# An antibody Fv at the arginine-rich face of a Streptomyces HTH-like protein

An arginine on a short loop between two helices marked the center of this site, with more arginines on either side. The target was an HTH-like domain-containing protein from Streptomyces, possibly just one domain of it, and the binder was an antibody Fv. All structures and effects on binding were computed with a model, and none was measured.

Target: MTAVYAFIEAEKTTPTVALLCRLLKVARSSFYAWRSGAKARAERKAADDALAHEITVLHIASRHTYGVPRIHAELRRLGHRVNRKRVERVMRERGIAGVTRRRRRV

Starting Fv: VH: EVQLVESGGDLVKPGGSLKLSCAASGFTFSSYFMSWVRQTPDKRLEWVATIAHNGKYSYYPDSVKGRFTISRDNAKNTLYLQMSSLKSEDSAMYYCAREAKDDSSEFEYWGQGTLVTVSA VL: DIVMTQSPSSLTVTAGEKVTMSCTSSQSLYDKYYNRYYLTWYQQKPGQPPKVLIYWASTRHSGVPDRFTGSGSGTDFTLTISSVQAEDLAVYYCQNSDPDSLTFGGGTKLELK

Structure prediction before any mutation:
């Protein structure tokens, strides 16, 4: 469905959205909902990219030793509001790993 | 003891603007993330904004992003919420809240609230 | 966003009874690094702001009586009051207190007969 919506966005002029939706058998409301969601998706990606840059700086500063818990603690100290799951995902997607990962019992 | 005192709530028309204040005392204000949480007339609670202890980062849900601005003055121990483009769904009791430091973001202390009413 | 669902919406009980209320999240609230759940319970008495009762799903906040017990795991959480007192009349809210996603349940109103 995403590819269909992207095609409609690329080919549309004002009079053709209704026609393209009819020909491709999608609701116009579904297309406009998809289009409005694109801004939110772009904003989330930009936020993750900015977080990845901060993580990279912290990782380099640790001489490549900090894993998720230490990176997360430093991000919080600097004022970032982020959970450990998001830090782990961004680190994994960018191939960033620490030398030691410490488990905490509290 | 921790005290948070909100002020600035008022009756405003849709599209209007309003600035809320929260005076903090009894703790080291500059050490804590601070938040605004609102309670709508149907008693639902909704997080509105958070600002980092150092004032460098601010966070908002999509419902208020672009319309509301959280700020703080650590020298005056004061938290602010600038609201613009107000809508009827923004009508609520607005609470100032101190966020816990323990890696969980619960709202540990709350003020008494200030009432914002948006109606034509 | 993580949706928090509380049930029931209201309870009417007799003083001294045991009450149980539930909170369900649309996604796990587990933090594997601390082996804990991002679940907070608040009490809001009439005319007052909310007050923290329990955080990390089961840890009582300072000054909270022993009759309040939080439990649960994963997506299913319970607040239990072992013997309801008159001062416990309030609305109880659960909250996902994960730093990335702060959402509240709709509340459970506790009333006495």
């Amino acid at each position: 469905m995403t590819a269909v919506y992207a095609f409609i966005e690329a080919e549309k002029t004002t009079p053709t959205v209704a026609l393209l939706c009819r020909l491709l058998k999608v609701a116009r409301s579904s297309f406009y909902a998809w289009r409005s969601g694109a801004k939110a998706r772009a904003e989330r990606k930009a936020a993750d990219d900015a977080l990845a840059h901060e993580i990279t700086v912290l990782h380099i500063a640790s001489r490549h030793t900090y894993g998720v818990p230490r990176i997360h603690a430093e991000l919080r100290r600097l004022g970032h509001r982020v959970n450990r799951k998001r830090v782990e995902r961004v680190m994994r997607e960018r191939g960033i790993a620490g030398v030691t990962r410490r488990r905490r019992r509290v | 003891e921790v005290q948070l005192v909100e002020s600035g709530g008022d009756l405003v028309k849709p599209g209007g603007s309003l600035k809320l204040s929260c005076a903090a005392s009894g703790f080291t204000f500059s050490s804590y993330f601070m938040s605004w949480v609102r309670q709508t007339p149907d008693k639902r609670l909704e997080w509105v904004a958070t600002i980092a202890h150092n004032g460098k980062y601010s966070y908002y849900p999509d419902s208020v992003k672009g319309r509301f601005t959280i700020s703080r003055d650590n020298a005056k121990n004061t938290l602010y919420l600038q609201m613009s483009s107000l809508k009827s769904e923004d009508s609520a009791m607005y609470y100032c809240a101190r966020e816990a430091k323990d890696d969980s973001s619960e709202f540990e202390y709350w003020g008494q609230g200030t009432l914002v009413t948006v109606s034509a | 966003d993580i949706v928090m669902t509380q049930s029931p919406s209201s309870l009417t009980v007799t003083a001294g009874e045991k009450v149980t209320m539930s909170c369900t999240s649309s996604q796990s609230l587990y933090d594997k690094y601390y082996n804990r759940y991002y679940l907070t319970w608040y009490q809001q008495k009439p005319g007052q702001p909310p007050k923290v009762l329990i955080y990390w799903a089961s840890t009582r906040h300072s000054g909270v009586p022993d009759r309040f017990t939080g439990s649960g795991s994963g997506t299913d959480f319970t607040l239990t009051i072992s013997s309801v007192q008159a001062e416990d009349l309030a609305v109880y809210y659960c909250q996902n207190s994960d730093p990335d996603s702060l959402t509240f349940g709709g509340g459970t109103k506790l009333e006495l007969k």

Numbering runs sequentially along each chain, and residues without a heavy-chain or light-chain label belong to the target. In the starting design, the first lead, that central arginine, R81, paired with heavy-chain E99 and lay against heavy-chain F33 and Y59.

## Light-chain D100->E

Light-chain D100, in CDR-L3, rested against V82, N83 and R86 and hydrogen-bonded to the N83 backbone. With glutamate there, predicted binding was stronger, and this design became the current lead. The extra methylene probably gave the carboxylate the reach for its new salt bridge with R86, while the backbone bond survived. Light-chain Y33 also gained a hydrogen bond to E88.

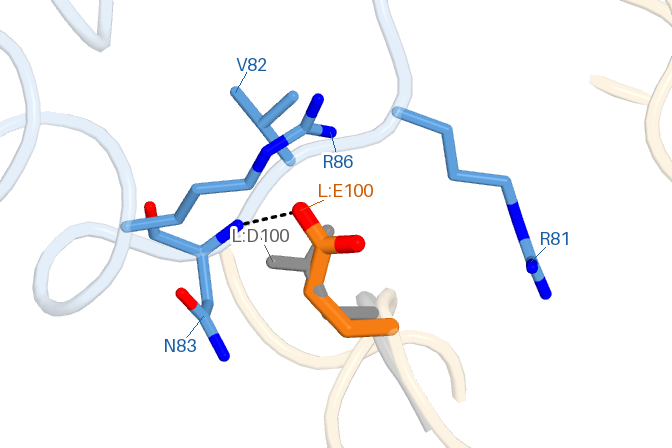
Light-chain D100->E beside target R81, V82, N83 and R86, with the old side chain gray, the new one orange and target residues blue. Here and below, any dashes link polar atoms that lie close in one sampled model; the text follows the consensus of the predictions, so the two can differ.

## Heavy-chain N54->E and light-chain Y33->K

Heavy-chain N54 hydrogen-bonded to the L78 backbone, while light-chain Y33 lay against V68, P69, R84 and E88. The double change was predicted to diminish binding sharply, and no reliable pose emerged. Glutamate cannot donate a hydrogen bond as asparagine can, and lysine brought positive charge toward R84, so either could have been responsible.

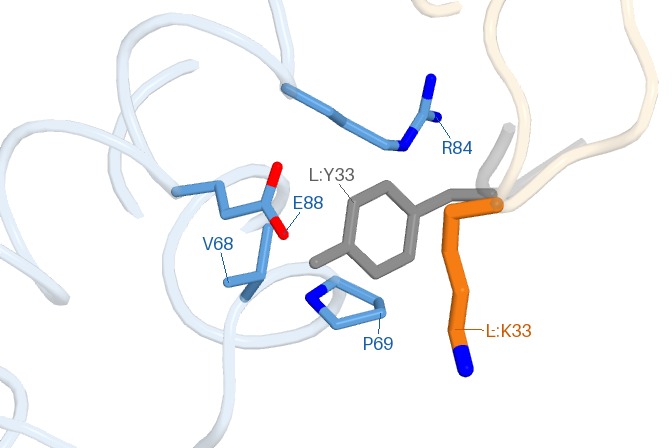
Light-chain Y33->K, overlaid on the earlier pose, with V68, P69, R84 and E88.

## Heavy-chain D102->L and light-chain E100->D

Heavy-chain D102 only grazed R76, whereas light-chain E100 held the salt bridge to R86. This design was expected to be a weaker binder than the current lead. The leucine stayed marginal, and the aspartate lost both the bridge and the N83 backbone bond. That fitted the earlier preference for the longer acid, although the leucine may have contributed.

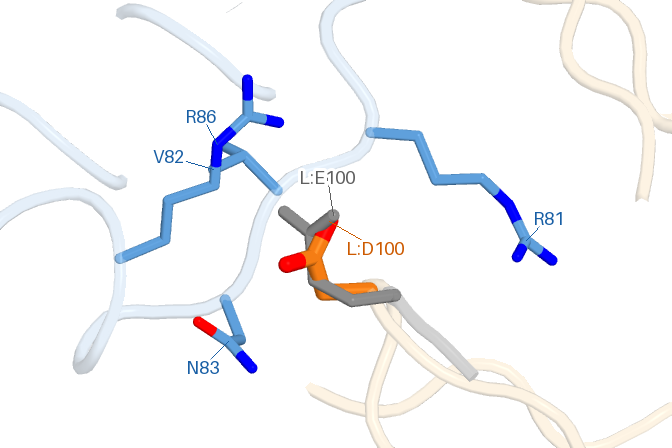
Light-chain E100->D with R81, V82, N83 and R86.

## Light-chain D98->W and P99->V

Light-chain D98 hydrogen-bonded to N83. Light-chain P99 sat against V82 and N83, its backbone bonded to R81. Replacing both made the Fv less likely to bind, by the model. Tryptophan made a backbone hydrogen bond to N83, but valine hardly reached the target, and heavy-chain E99 switched from R81 to R76. Losing the rigid proline may have reshaped CDR-L3.

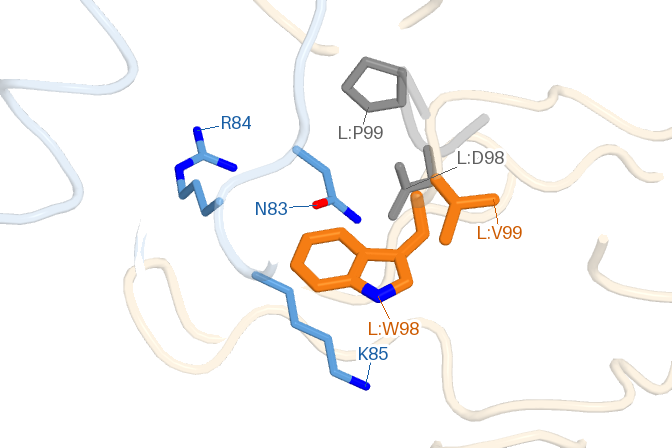
Light-chain P99->V and D98->W with N83, R84 and K85, the old binder overlaid on the new pose.

## Light-chain Y33->M

The ring of light-chain Y33 spanned V68, P69 and R84, and the residue hydrogen-bonded to E88. Predicted binding was weaker with methionine. It retained the nonpolar contacts with V68 and P69 but let go of R84 and E88, and light-chain K32 lost its salt bridge to E88. Hydrophobicity apparently did only part of the tyrosine's job.

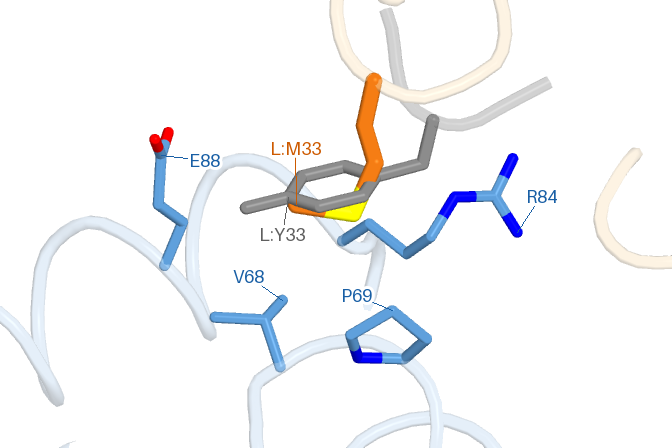
Light-chain Y33->M with V68, P69, R84 and E88.

## Heavy-chain N54->R and S105->R

Heavy-chain N54 bonded to the L78 backbone, and heavy-chain S105, in CDR-H3, just brushed R81. The two arginines were predicted to diminish binding. Heavy-chain R54 found no lasting partner, and heavy-chain R105 pressed against R76, like charge beside like. Both the lost bond and repulsion were plausible causes.

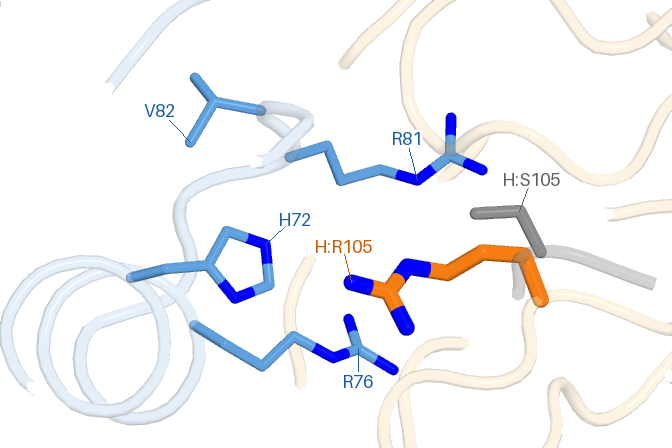
Heavy-chain S105->R with H72, R76, R81 and V82.

## Light-chain Y33->T

Threonine replaced the light-chain tyrosine that covered V68 and P69 and reached E88. The result was expected to be a much weaker binder, and the model could not place it with confidence. Threonine still had a hydroxyl, but its short, branched side chain probably could neither cover the patch nor reach E88.

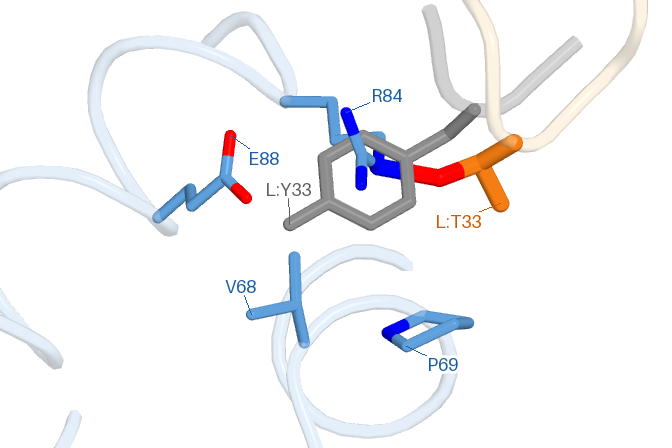
Light-chain Y33->T with V68, P69, R84 and E88.

## Light-chain E100->L

Light-chain E100 lay along V82, bonded to the N83 backbone and paired with R86. Leucine made predicted binding far weaker, with no dependable pose. It offered a nonpolar surface but no charge or hydrogen-bond acceptor, suggesting that the carboxylate mattered most here.

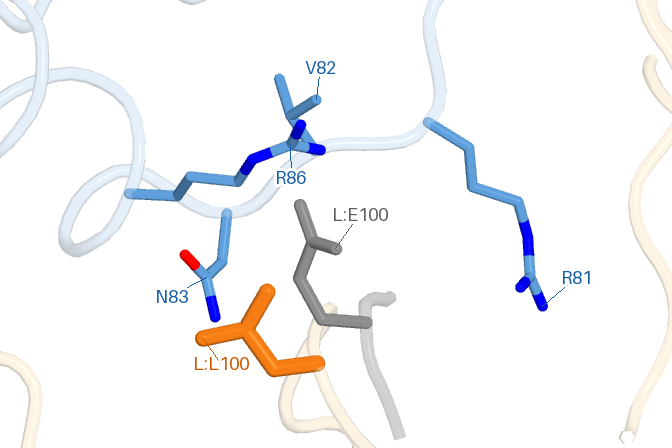
Light-chain E100->L, overlaid on the earlier pose, with R81, V82, N83 and R86.

## Heavy-chain Y57->S

In the current lead, heavy-chain Y57 of CDR-H2 covered G79 and H80 and hydrogen-bonded to the histidine. By the model, the serine design was less likely to bind. Only a glancing contact with G79 remained. Glycine leaves the backbone exposed to a flat ring, and serine was presumably too small to take advantage.

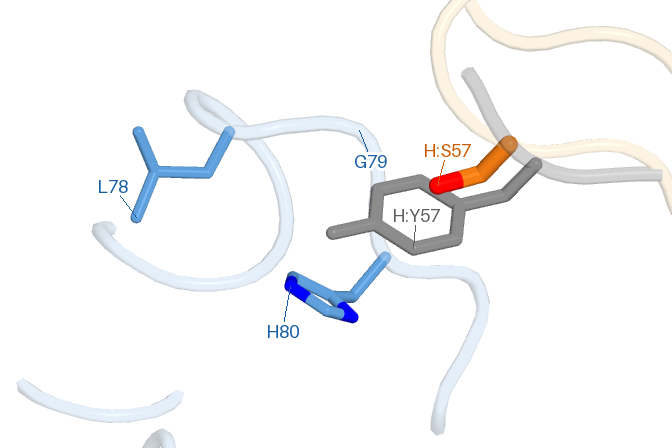
Heavy-chain Y57->S with L78, G79 and H80.

## Light-chain Y33->N

Asparagine took the place of light-chain Y33, the neighbor of V68, P69, R84 and E88. The change was predicted to diminish binding greatly and left the pose uncertain. Like threonine, asparagine was short and polar, so the milder loss with methionine may have reflected its remaining hold on V68 and P69.

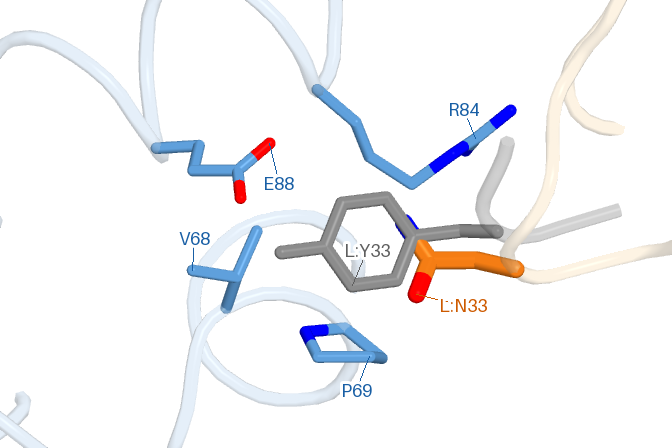
Light-chain Y33->N with V68, P69, R84 and E88.

## Heavy-chain D103->W

Heavy-chain D103 formed salt bridges with R76 and R84 in the current lead. The tryptophan design was expected to be a weaker binder. Although an indole can stack on arginine, this one merely skimmed H72. A compact acid seemed better suited to the space between the positive charges.

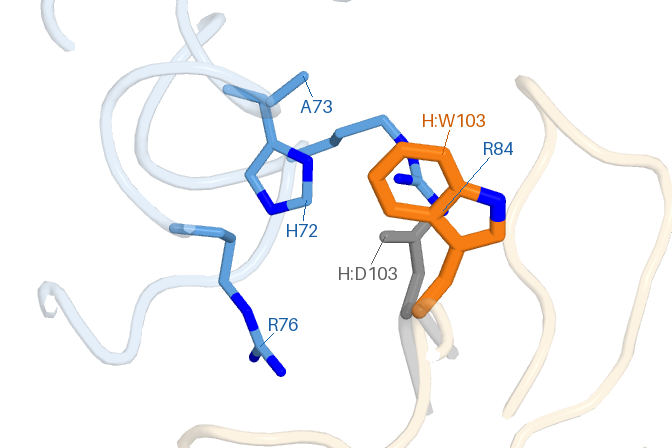
Heavy-chain D103->W with H72, A73, R76 and R84.

## Heavy-chain F33->I and light-chain Y34->W

Heavy-chain F33 rested on G79 and R81, while light-chain Y34 leaned on R84 and hydrogen-bonded to it. Together the changes made the Fv far less likely to bind, by the model, and no convincing complex formed. Removing the ring beside R81 or crowding R84 could each explain this.

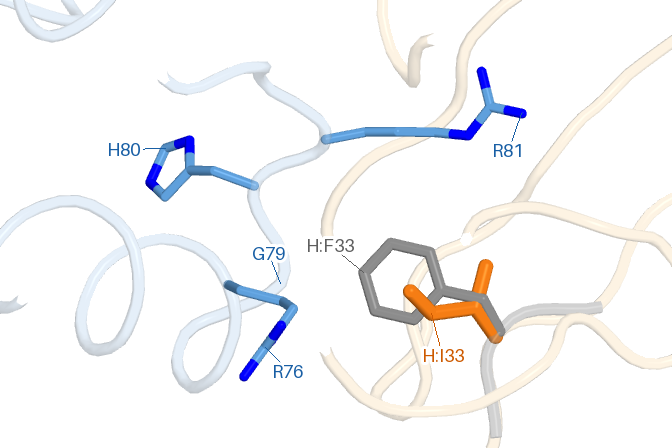
Heavy-chain F33->I, overlaid on the earlier pose, with R76, G79, H80 and R81.

## Light-chain D31->M and Y33->K

Light-chain D31 formed a salt bridge with R84, which light-chain Y33 also touched, along with V68, P69 and E88. Predicted binding was much weaker, and the pose was unresolved. The pair removed an acid and a ring near R84 and added a positive charge, probably a poor exchange, though their separate effects were unknown.

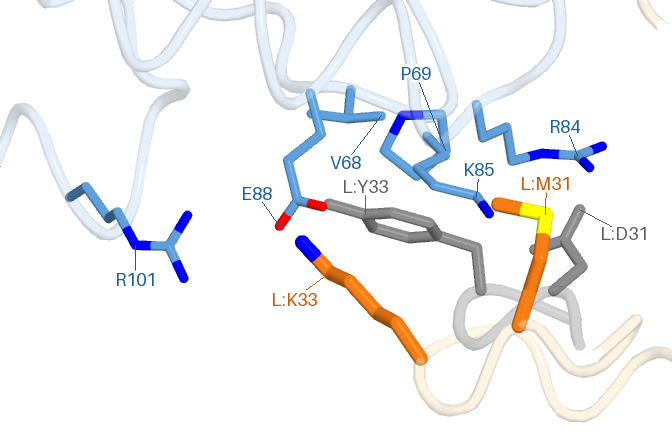
Light-chain Y33->K and D31->M, overlaid on the earlier pose, with V68, P69, R84, K85, E88 and R101.

## Heavy-chain S105->Y

Heavy-chain S105 made only faint contact with R81. Tyrosine was predicted to boost binding, and this design became the current lead. Its ring lay against R76, and it hydrogen-bonded to H72. R76 also gained contacts with heavy-chain F33, E99 and the A100 backbone. The neutral ring probably filled unused space without the repulsion that arginine had brought.

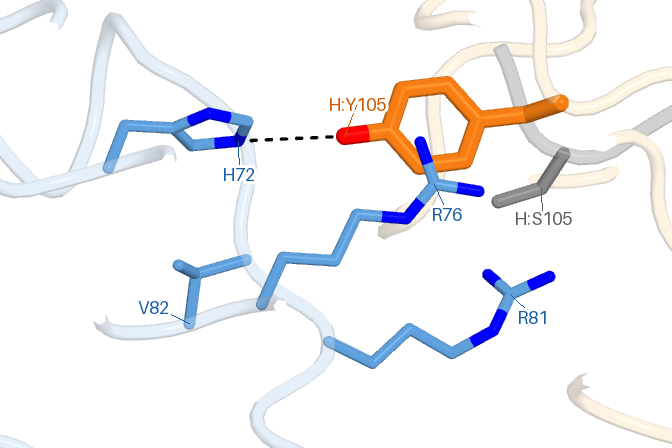
Heavy-chain S105->Y with H72, R76, R81 and V82.

## Heavy-chain Y105->E and light-chain Y33->L

Heavy-chain Y105 engaged H72 and R76, and light-chain Y33 still stretched from V68 to E88. Without these tyrosines, the Fv was expected to be a far weaker binder and had no trustworthy pose. Every earlier replacement of light-chain Y33 had fared poorly, so the heavy-chain glutamate could not be judged on its own.

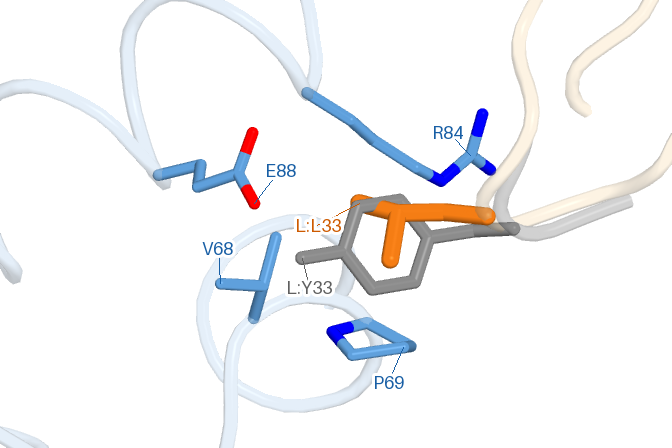
Light-chain Y33->L, overlaid on the earlier pose, with V68, P69, R84 and E88.

## Heavy-chain T50->A and light-chain P99->I

Heavy-chain T50 touched R81, and light-chain P99 fitted against R81, V82 and N83, with a backbone bond to R81. The pair was predicted to diminish binding. Alanine kept its contact, but isoleucine scarcely met the target, and several CDR-H3 links to R76 disappeared despite new light-chain bonds to K85. As with valine, the proline's loss was a likely but unisolated cause.

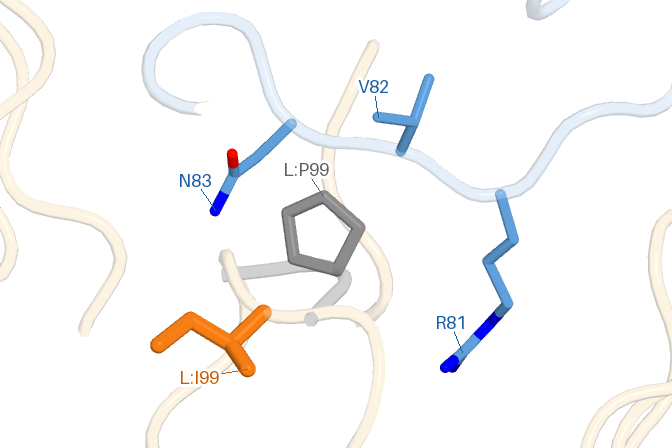
Light-chain P99->I with R81, V82 and N83.

## Light-chain Y34->I and L102->D

Light-chain Y34 lay against R84 and hydrogen-bonded to it, while light-chain L102 packed against R81. Predicted binding was stronger after both changes, making this the current lead. Isoleucine kept little contact with R84, but aspartate formed a salt bridge with R81. That pairing may have outweighed the lost tyrosine contacts, although neither change was tested alone.

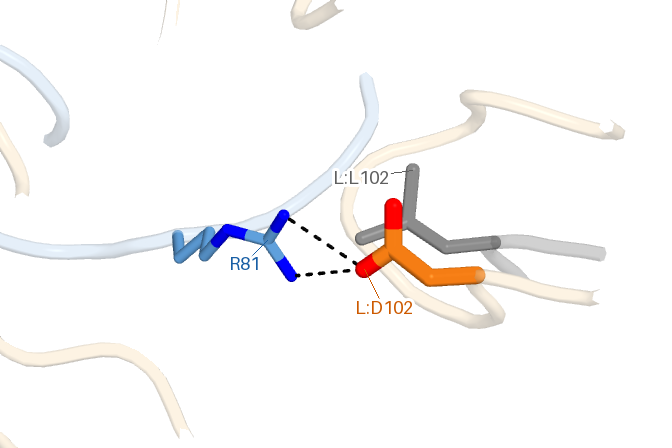
Light-chain L102->D with R81.

## What the target wants from a binder

The best design overall carried heavy-chain S105->Y and light-chain Y34->I, D100->E and L102->D. It had a confidently modelled interface and was expected to be a much stronger binder than the starting Fv.

Final Fv: VH: EVQLVESGGDLVKPGGSLKLSCAASGFTFSSYFMSWVRQTPDKRLEWVATIAHNGKYSYYPDSVKGRFTISRDNAKNTLYLQMSSLKSEDSAMYYCAREAKDDSYEFEYWGQGTLVTVSA VL: DIVMTQSPSSLTVTAGEKVTMSCTSSQSLYDKYINRYYLTWYQQKPGQPPKVLIYWASTRHSGVPDRFTGSGSGTDFTLTISSVQAEDLAVYYCQNSDPESDTFGGGTKLELK

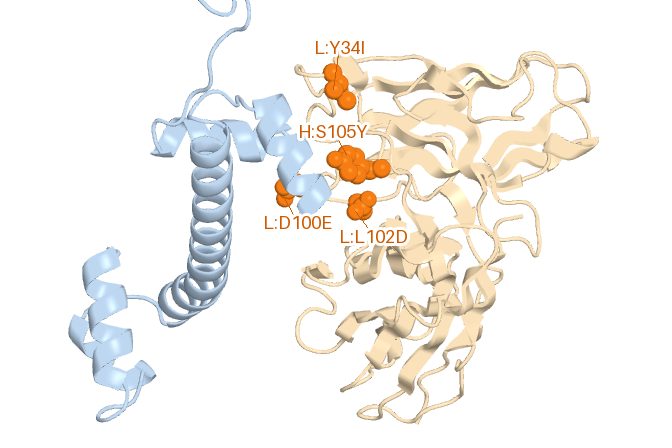
The whole final complex, with the target pale blue, the binder pale orange and side chains that differ from the start as orange spheres.

The predictions favored acids within reach of the arginines: light-chain E100 for R86, heavy-chain D103 for R76 and R84, and probably light-chain D102 alongside heavy-chain E99 for R81. Light-chain D31 also paired with R84 in the best design.

They favored tyrosines where packing and hydrogen bonding could combine: light-chain Y33 across V68, P69 and E88, heavy-chain Y57 over G79 and H80, and heavy-chain Y105 at H72 and R76. Light-chain Y34, by contrast, could be replaced, at least together with light-chain L102->D. Light-chain P99 and heavy-chain F33 and N54 appeared worth keeping, on evidence from paired changes only.

The predictions argued against shrinking the favored tyrosines, replacing salt-bridging acids with nonpolar residues and, more tentatively, adding positive charge beside the target's arginines.